# Minibinder design against a bacterial tetratricopeptide repeat protein

Target sequence: MIRMYYPGLLGLVLLAGCRTAPVTQAPLTAVNTRLALGDAYLHAGHYDAARYHYDRVLKVQSQHTVALTGMALAAKCDQQPEIAEKYLNLAVNSPSGSDTVVQYVSAYPCLPDNSL

Starting binder: QSEHEKRVERYKKEAREENNQLLASGNATKDQLLEVLTKFFDQIEEVVKEGGKVDWEEVSKVNQSLLKAIKAL

Folding the sequences together gives this model.
């Protein structure tokens, strides 16, 4: 949740023709909102709250790469390395996954942004 | 106007009012604003699960407004 544009909006447009026809903006809006909430809680160091929102995405898109990556990050930063590895593997092997996810998770600093 | 539409309008009003009250307090935290948005979006999803129709363009405007306030803290 860093810019006005979500990363991957163009990718989401490309995916719109896959399995579910986007008859409304509801599925995209819901997914993007949950991802933004998960990201905000993750950066704040509230890892259970972050996972709550990423899990809500995975309930409707079980192989969503960004949500799986978020689960891995939250688990890594919460010092749960076995859970982090599980979700990292799921993210890498998801349809939009790549070894870039491994590099991103490995380099993630796990420093909450609670500055006043 | 259906009961679901009245609920959505109430949820939008409550979310904006709580956000405004927190910001006006001078002591709002990102966590407090995040919980306002979480509650709002969970409430909207419950209306959808009950079969209610939701104006997603208007819900998106509320979500983005609250996210903007959160980023400003």
């Amino acid at each position: 949740m860093i810019r006005m544009y979500y990363p991957g909006l163009l990718g989401l447009v490309l995916l719109a023709g896959c399995r579910t026809a986007p008859v409304t903006q509801a599925p995209l809006t819901a997914v993007n909102t949950r991802l933004a909430l998960g990201d905000a809680y993750l950066h704040a160091g509230h890892y259970d709250a972050a996972r709550y929102h990423y899990d809500r995405v995975l309930k409707v898109q079980s192989q969503h790469t960004v949500a799986l990556t978020g689960m891995a990050l939250a688990a890594k930063c919460d010092q749960q390395p076995e859970i982090a590895e599980k979700y990292l593997n799921l993210a890498v092997n998801s349809p939009s996954g790549s070894d870039t996810v491994v590099q991103y998770v490995s380099a993630y600093p796990c420093l909450p942004d609670n500055s006043l | 106007q259906s009961e679901h539409e009245k609920r959505v309008e109430r949820y939008k009003k409550e979310a904006r009012e709580e956000n405004n009250q927190l910001l006006a307090s001078g002591n709002a935290t990102k966590d407090q604003l995040l919980e306002v948005l979480t509650k709002f979006f969970d409430q909207i999803e419950e209306v959808v699960k009950e079969g209610g129709k939701v104006d997603w363009e208007e819900v998106s405007k509320v979500n983005q407004s609250l996210l903007k306030a959160i980023k400003a803290l």

All structures and outcomes here are computed predictions, not measurements, and real binding may differ.

## The binder's second and third helices

The first candidate combines L to V at position 34 with F to Y at position 41, which seems strongly unfavorable to predicted binding. In the incumbent, so far the starting design, L34 lies against target A40 and Y41, and binder F41 against target A30, T33 and R34. The variant has no reliable placement. Valine's shorter reach or tyrosine's added hydroxyl could be responsible.

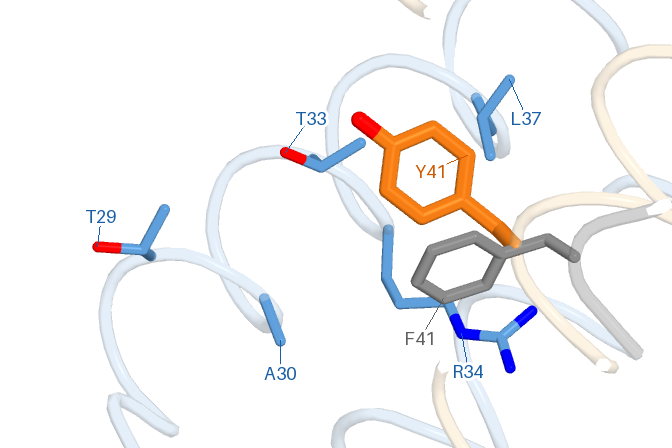
F to Y at position 41 near target A30, T33 and R34, with the old side chain gray, the new one orange and target residues blue. Each close-up shows one of several predicted models, with close polar atoms joined by dashes; the discussion ignores those that don't recur across predictions.

With D to Y at position 42 and W to I at position 56, the complex is expected to be less tight. Binder D42 forms a salt bridge with target R34 and a hydrogen bond with target Y52, while binder W56 covers target A26 and T29. The new arrangement is uncertain, and losing either the charge or the broad ring may matter.

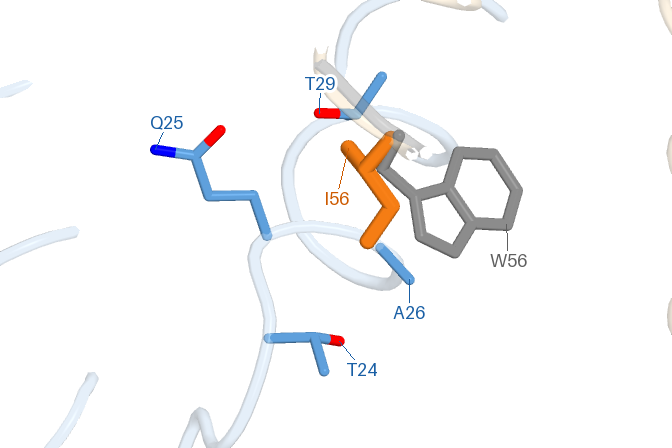
W to I at position 56, overlaid on the earlier pose near target A26 and T29.

The variant with S to T at position 25 and V to Y at position 48 is predicted to bind far more favorably. Neither original residue keeps steady contact with the target, nor does the new threonine, but binder Y48 reaches target A26 in a loop. The ring plausibly extends the interface, though neither edit is tested alone. Both carry forward.

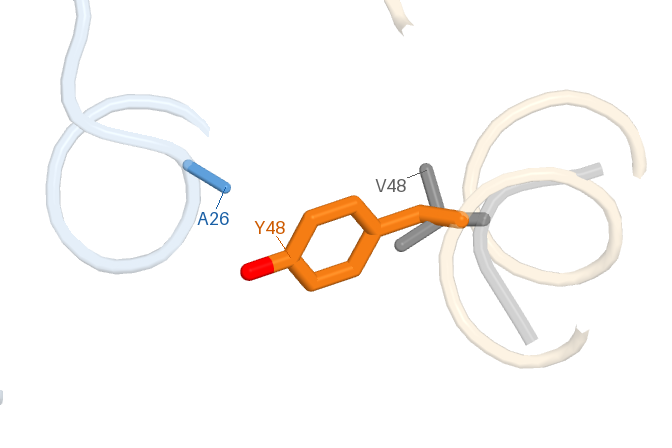
V to Y at position 48 beside target A26.

Placed in the new incumbent, L to Y at position 67 appears highly unfavorable to modelled binding. Binder L67 rests on target A36, whereas the variant cannot be positioned with confidence. This small nonpolar patch may be a poor home for a hydroxyl.

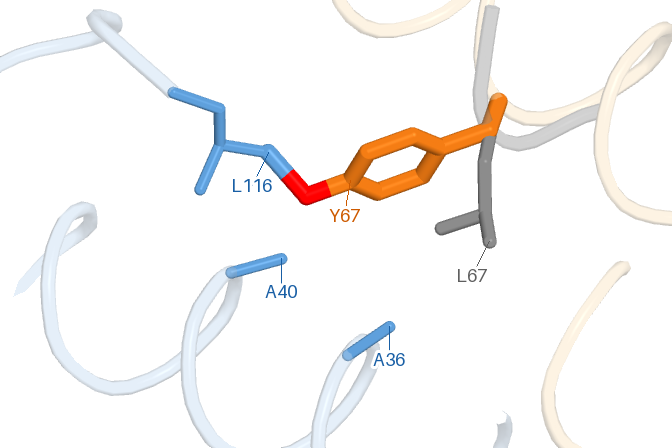
L to Y at position 67 near target A36 and A40.

## The target's arginines and the neighboring helical face

The complex with E to M at position 45 is predicted to be much weaker. Binder E45 forms salt bridges with target R34 and R56; methionine touches target A30 instead. The binder shifts, and its D42 loses a salt bridge to target R56. Nonpolar contact seems a poor substitute for charge pairing.

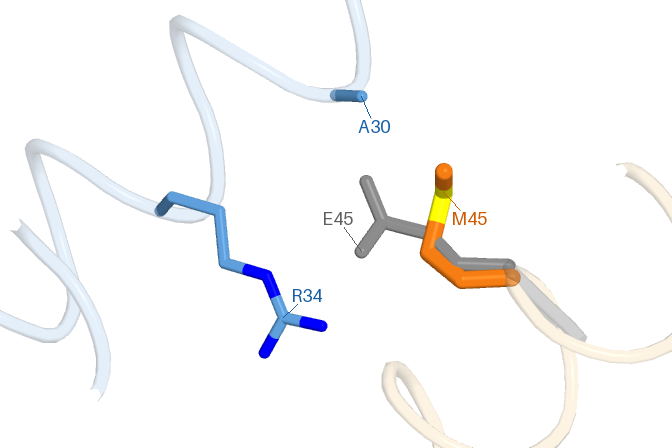
E to M at position 45 near target A30 and R34, with the old binder overlaid on the new pose.

From simulations, the E to V variant at position 45 is expected to bind far less favorably. No dependable pose emerges, and a short, uncharged valine presumably cannot replace the bridges to target R34 and R56.

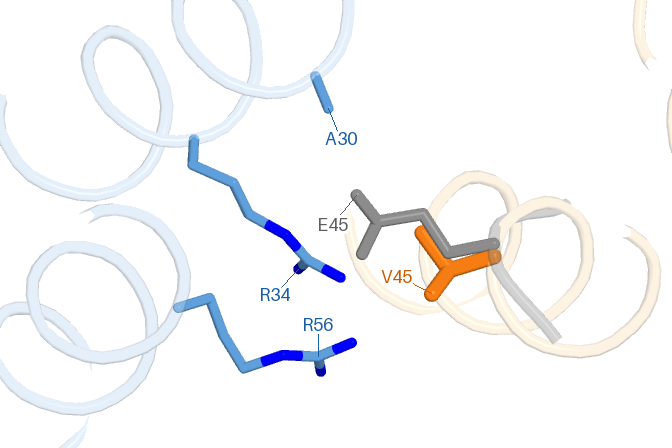
E to V at position 45, overlaid on the earlier pose near target R34 and R56.

Together, L to A at position 34 and L to Y at position 37 look very damaging to predicted binding. In the incumbent, L34 meets target A40 and Y41, and binder L37 meets the target's own L37. The variant's placement is unresolved. Alanine may leave a gap, or tyrosine may crowd its neighbors.

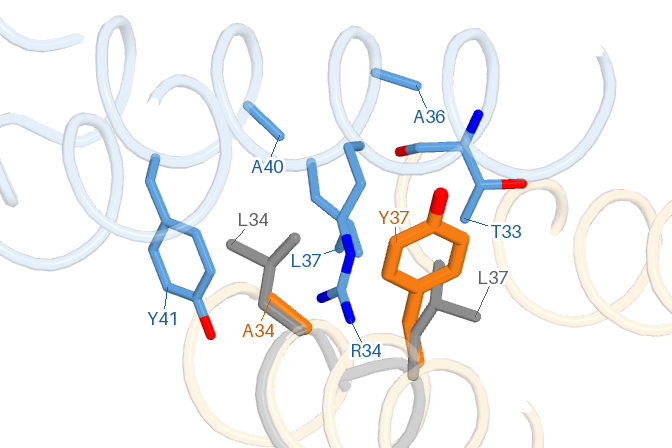
L to A at position 34 and L to Y at position 37, overlaid on the earlier pose near target L37, A40 and Y41.

With K to E at position 49, the modelled complex is tighter than the incumbent's. The lysine has no steady partner, while glutamate forms a salt bridge with target R56. This pairing apparently outweighs the loss of binder D42's bridge to that arginine and of binder L67's contact with target A36. The edit is kept.

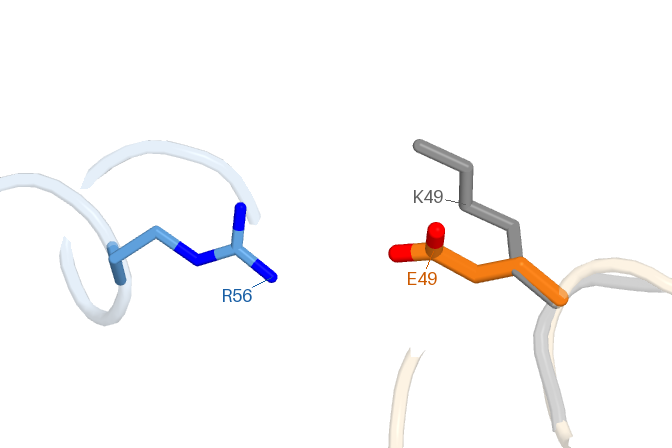
K to E at position 49 beside target R56, with the old binder overlaid on the new pose.

With S to E at position 60, the candidate is computed to bind about as favorably as the incumbent. Serine makes no lasting contact; glutamate leans on target T29 but gains no charged partner, which may be why it adds little. Serine stays.

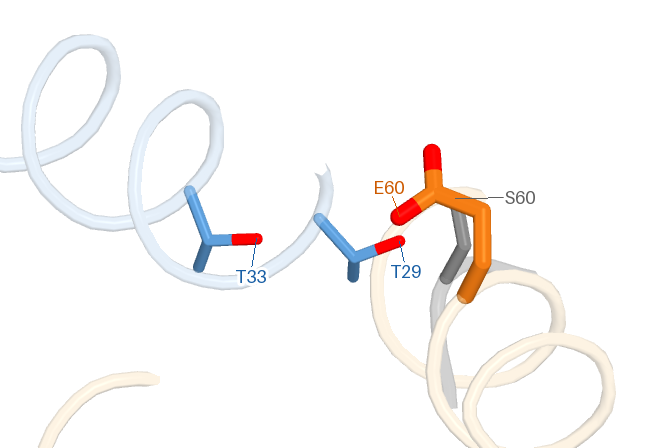
S to E at position 60 near target T29 and T33.

Combining E to D at position 45 with L to I at position 67 seems sharply unfavorable to computed binding. Binder E45 bridges target R34 and R56, while binder L67 has no steady contact in this incumbent. The variant cannot be placed reliably. Aspartate keeps the charge but may lack the reach, although isoleucine could share the blame.

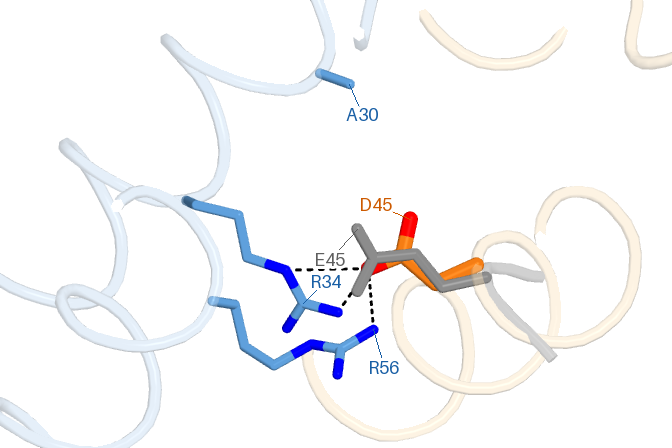
E to D at position 45 near target A30, R34 and R56.

The complex carrying D to T at position 42 and E to D at position 45 is expected to be far weaker. Binder D42 engages target R34 and Y52, and binder E45 spans target R34 and R56. The new contacts are uncertain, but removing one acid while shortening the other probably disrupts this network.

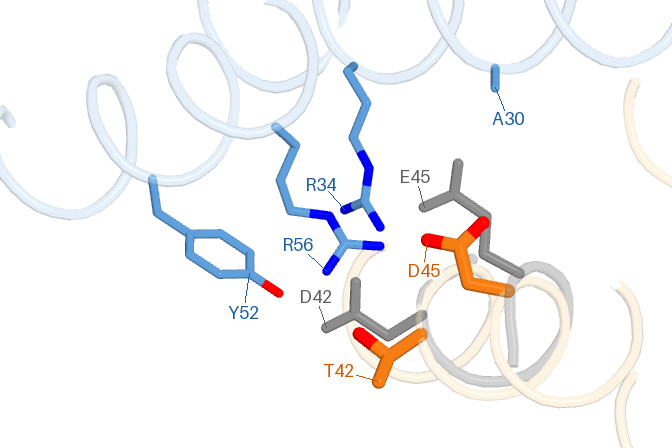
D to T at position 42 and E to D at position 45, overlaid on the earlier pose near target R34, Y52 and R56.

## Around target A30, T33 and R34

The F to I variant at position 41 is predicted to bind more favorably than the incumbent. Isoleucine keeps phenylalanine's contacts with target A30, T33 and R34. Binder L37 now reaches target T33, and binder E45 and W56 reach target A30, though binder L34 loses a backbone hydrogen bond to target Y41. A smaller nonpolar side chain may let the helices settle closer. This candidate becomes the incumbent.

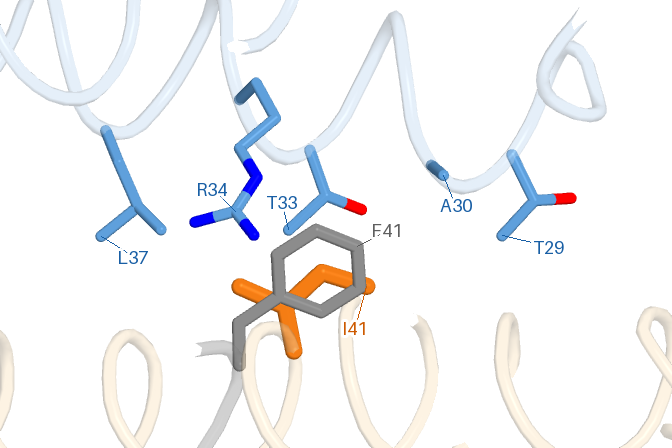
F to I at position 41 near target A30, T33 and R34.

The edit I to D at position 41 appears unfavorable to predicted binding. Where isoleucine sits against target A30, T33 and R34, aspartate only grazes target T33, R34 and L37, and binder E45 loses contact with target A30. Despite the nearby arginine, this spot seems to prefer nonpolar bulk to an acid.

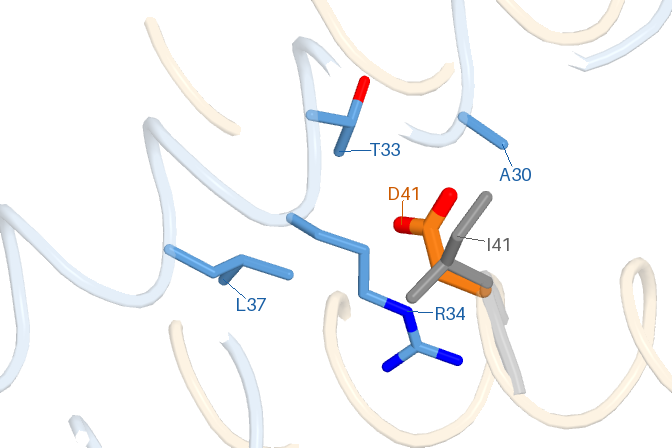
I to D at position 41 near target T33, R34 and L37.

With E to K at position 45, the computed complex is much less tight. No trustworthy pose results. Lysine puts a positive charge where glutamate pairs with target R34 and R56, likely turning attraction into repulsion.

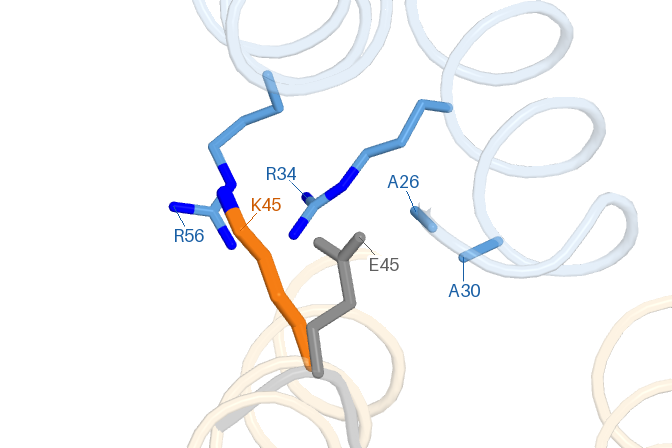
E to K at position 45, overlaid on the earlier pose near target R34 and R56.

From simulations, the I to L variant at position 41 is expected to bind about as well as the incumbent. Leucine touches the same target A30, T33 and R34, suggesting that either medium aliphatic shape fits. Isoleucine is retained.

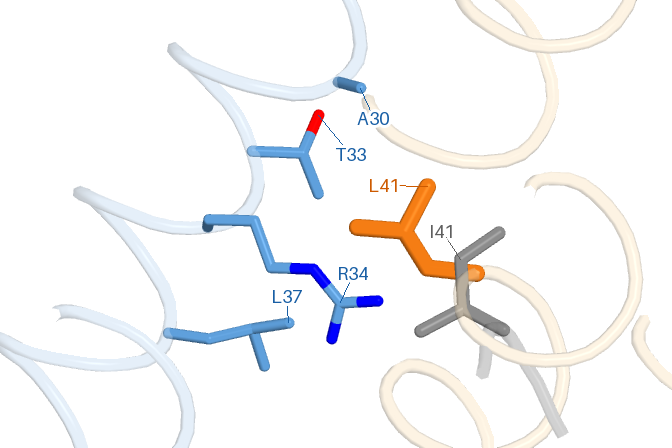
I to L at position 41 near target A30, T33 and R34.

## From target A36 to the arginines and the periphery

It seems that L to F at position 67 is inconsequential for predicted binding. Phenylalanine keeps leucine's contact with target A36 and adds target L37, while binder L37 loses target T33. Since a ring is tolerated, tyrosine's hydroxyl is the likelier cause of its poor result in an earlier incumbent. Leucine stays.

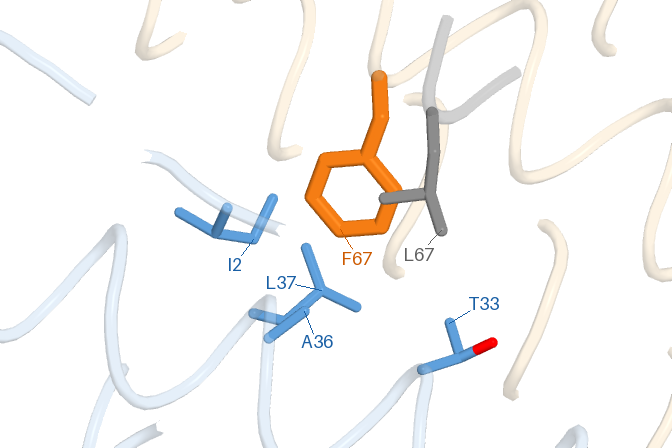
L to F at position 67 near target A36 and L37.

The complex with E to Y at position 45 is modelled as less tight. Tyrosine lies against target A26, A30 and V60 but gives up the bridges to target R34 and R56. Binder I41 also loses target R34, and binder E49 its bridge to target R56. Wider packing apparently does not repay the lost charge.

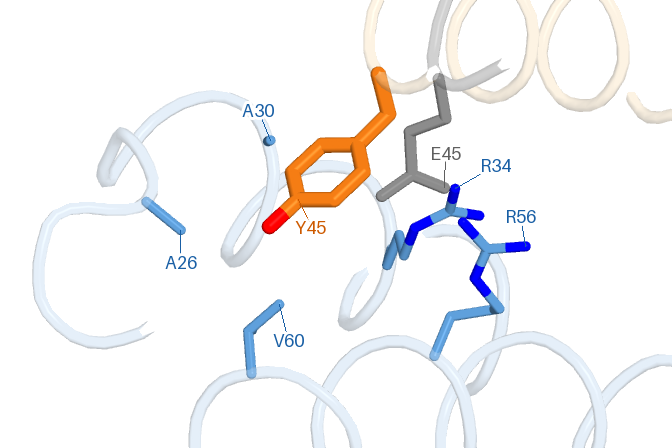
E to Y at position 45 near target A26, A30, R34, R56 and V60.

The variant with N to Q at position 20 and Q to N at position 64 is predicted to bind about as favorably as the incumbent. Neither position holds a steady target contact before or after, which fits the neutral result. Neither edit is adopted.

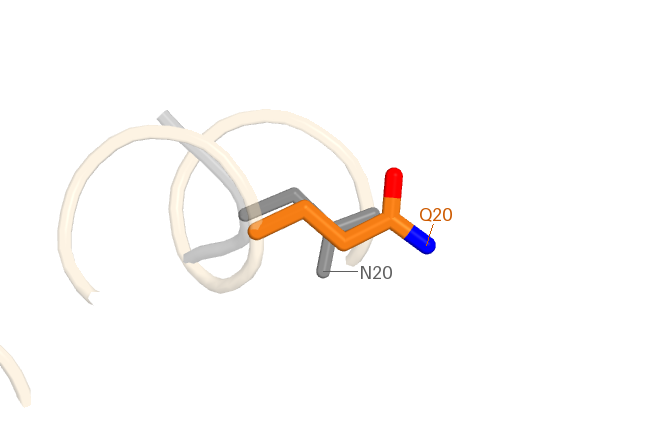
N to Q at position 20, with no target residue close enough to draw.

## The whole interface

The best design carries S to T at position 25, F to I at position 41, V to Y at position 48 and K to E at position 49. It is predicted to bind far better than the start, with a confidently modelled interface.

Final binder: QSEHEKRVERYKKEAREENNQLLATGNATKDQLLEVLTKFIDQIEEVYEEGGKVDWEEVSKVNQSLLKAIKAL

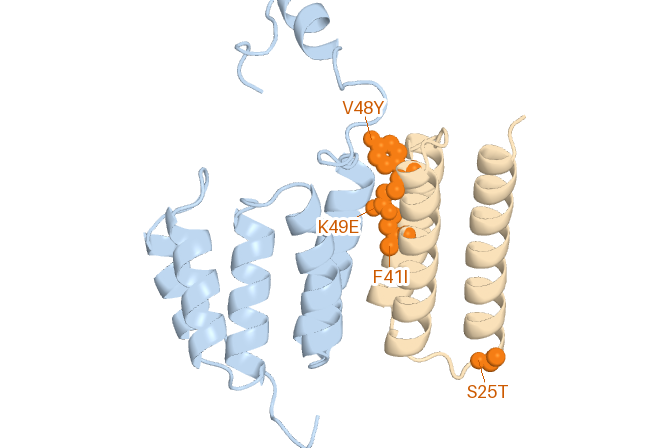
The final complex, with the target pale blue, the binder pale orange and side chains that differ from the start as orange spheres.

The predictions favor acids facing target R34 and R56: binder D42, E49 and especially E45, where every replacement tried fares worse, though aspartate appears only alongside other edits. Beside these, they favor isoleucine or leucine at binder position 41, and leucine or phenylalanine at 67. Binder Y48 and W56 lay aromatic rings around target P27, and binder L34 and L37 cover the target's helical face, although the evidence for each comes from paired edits. Binder D31, T38 and N63 supply hydrogen bonds but are untested. The predictions argue against a neutral or positive residue at binder position 45, aspartate at 41 and tyrosine at 67.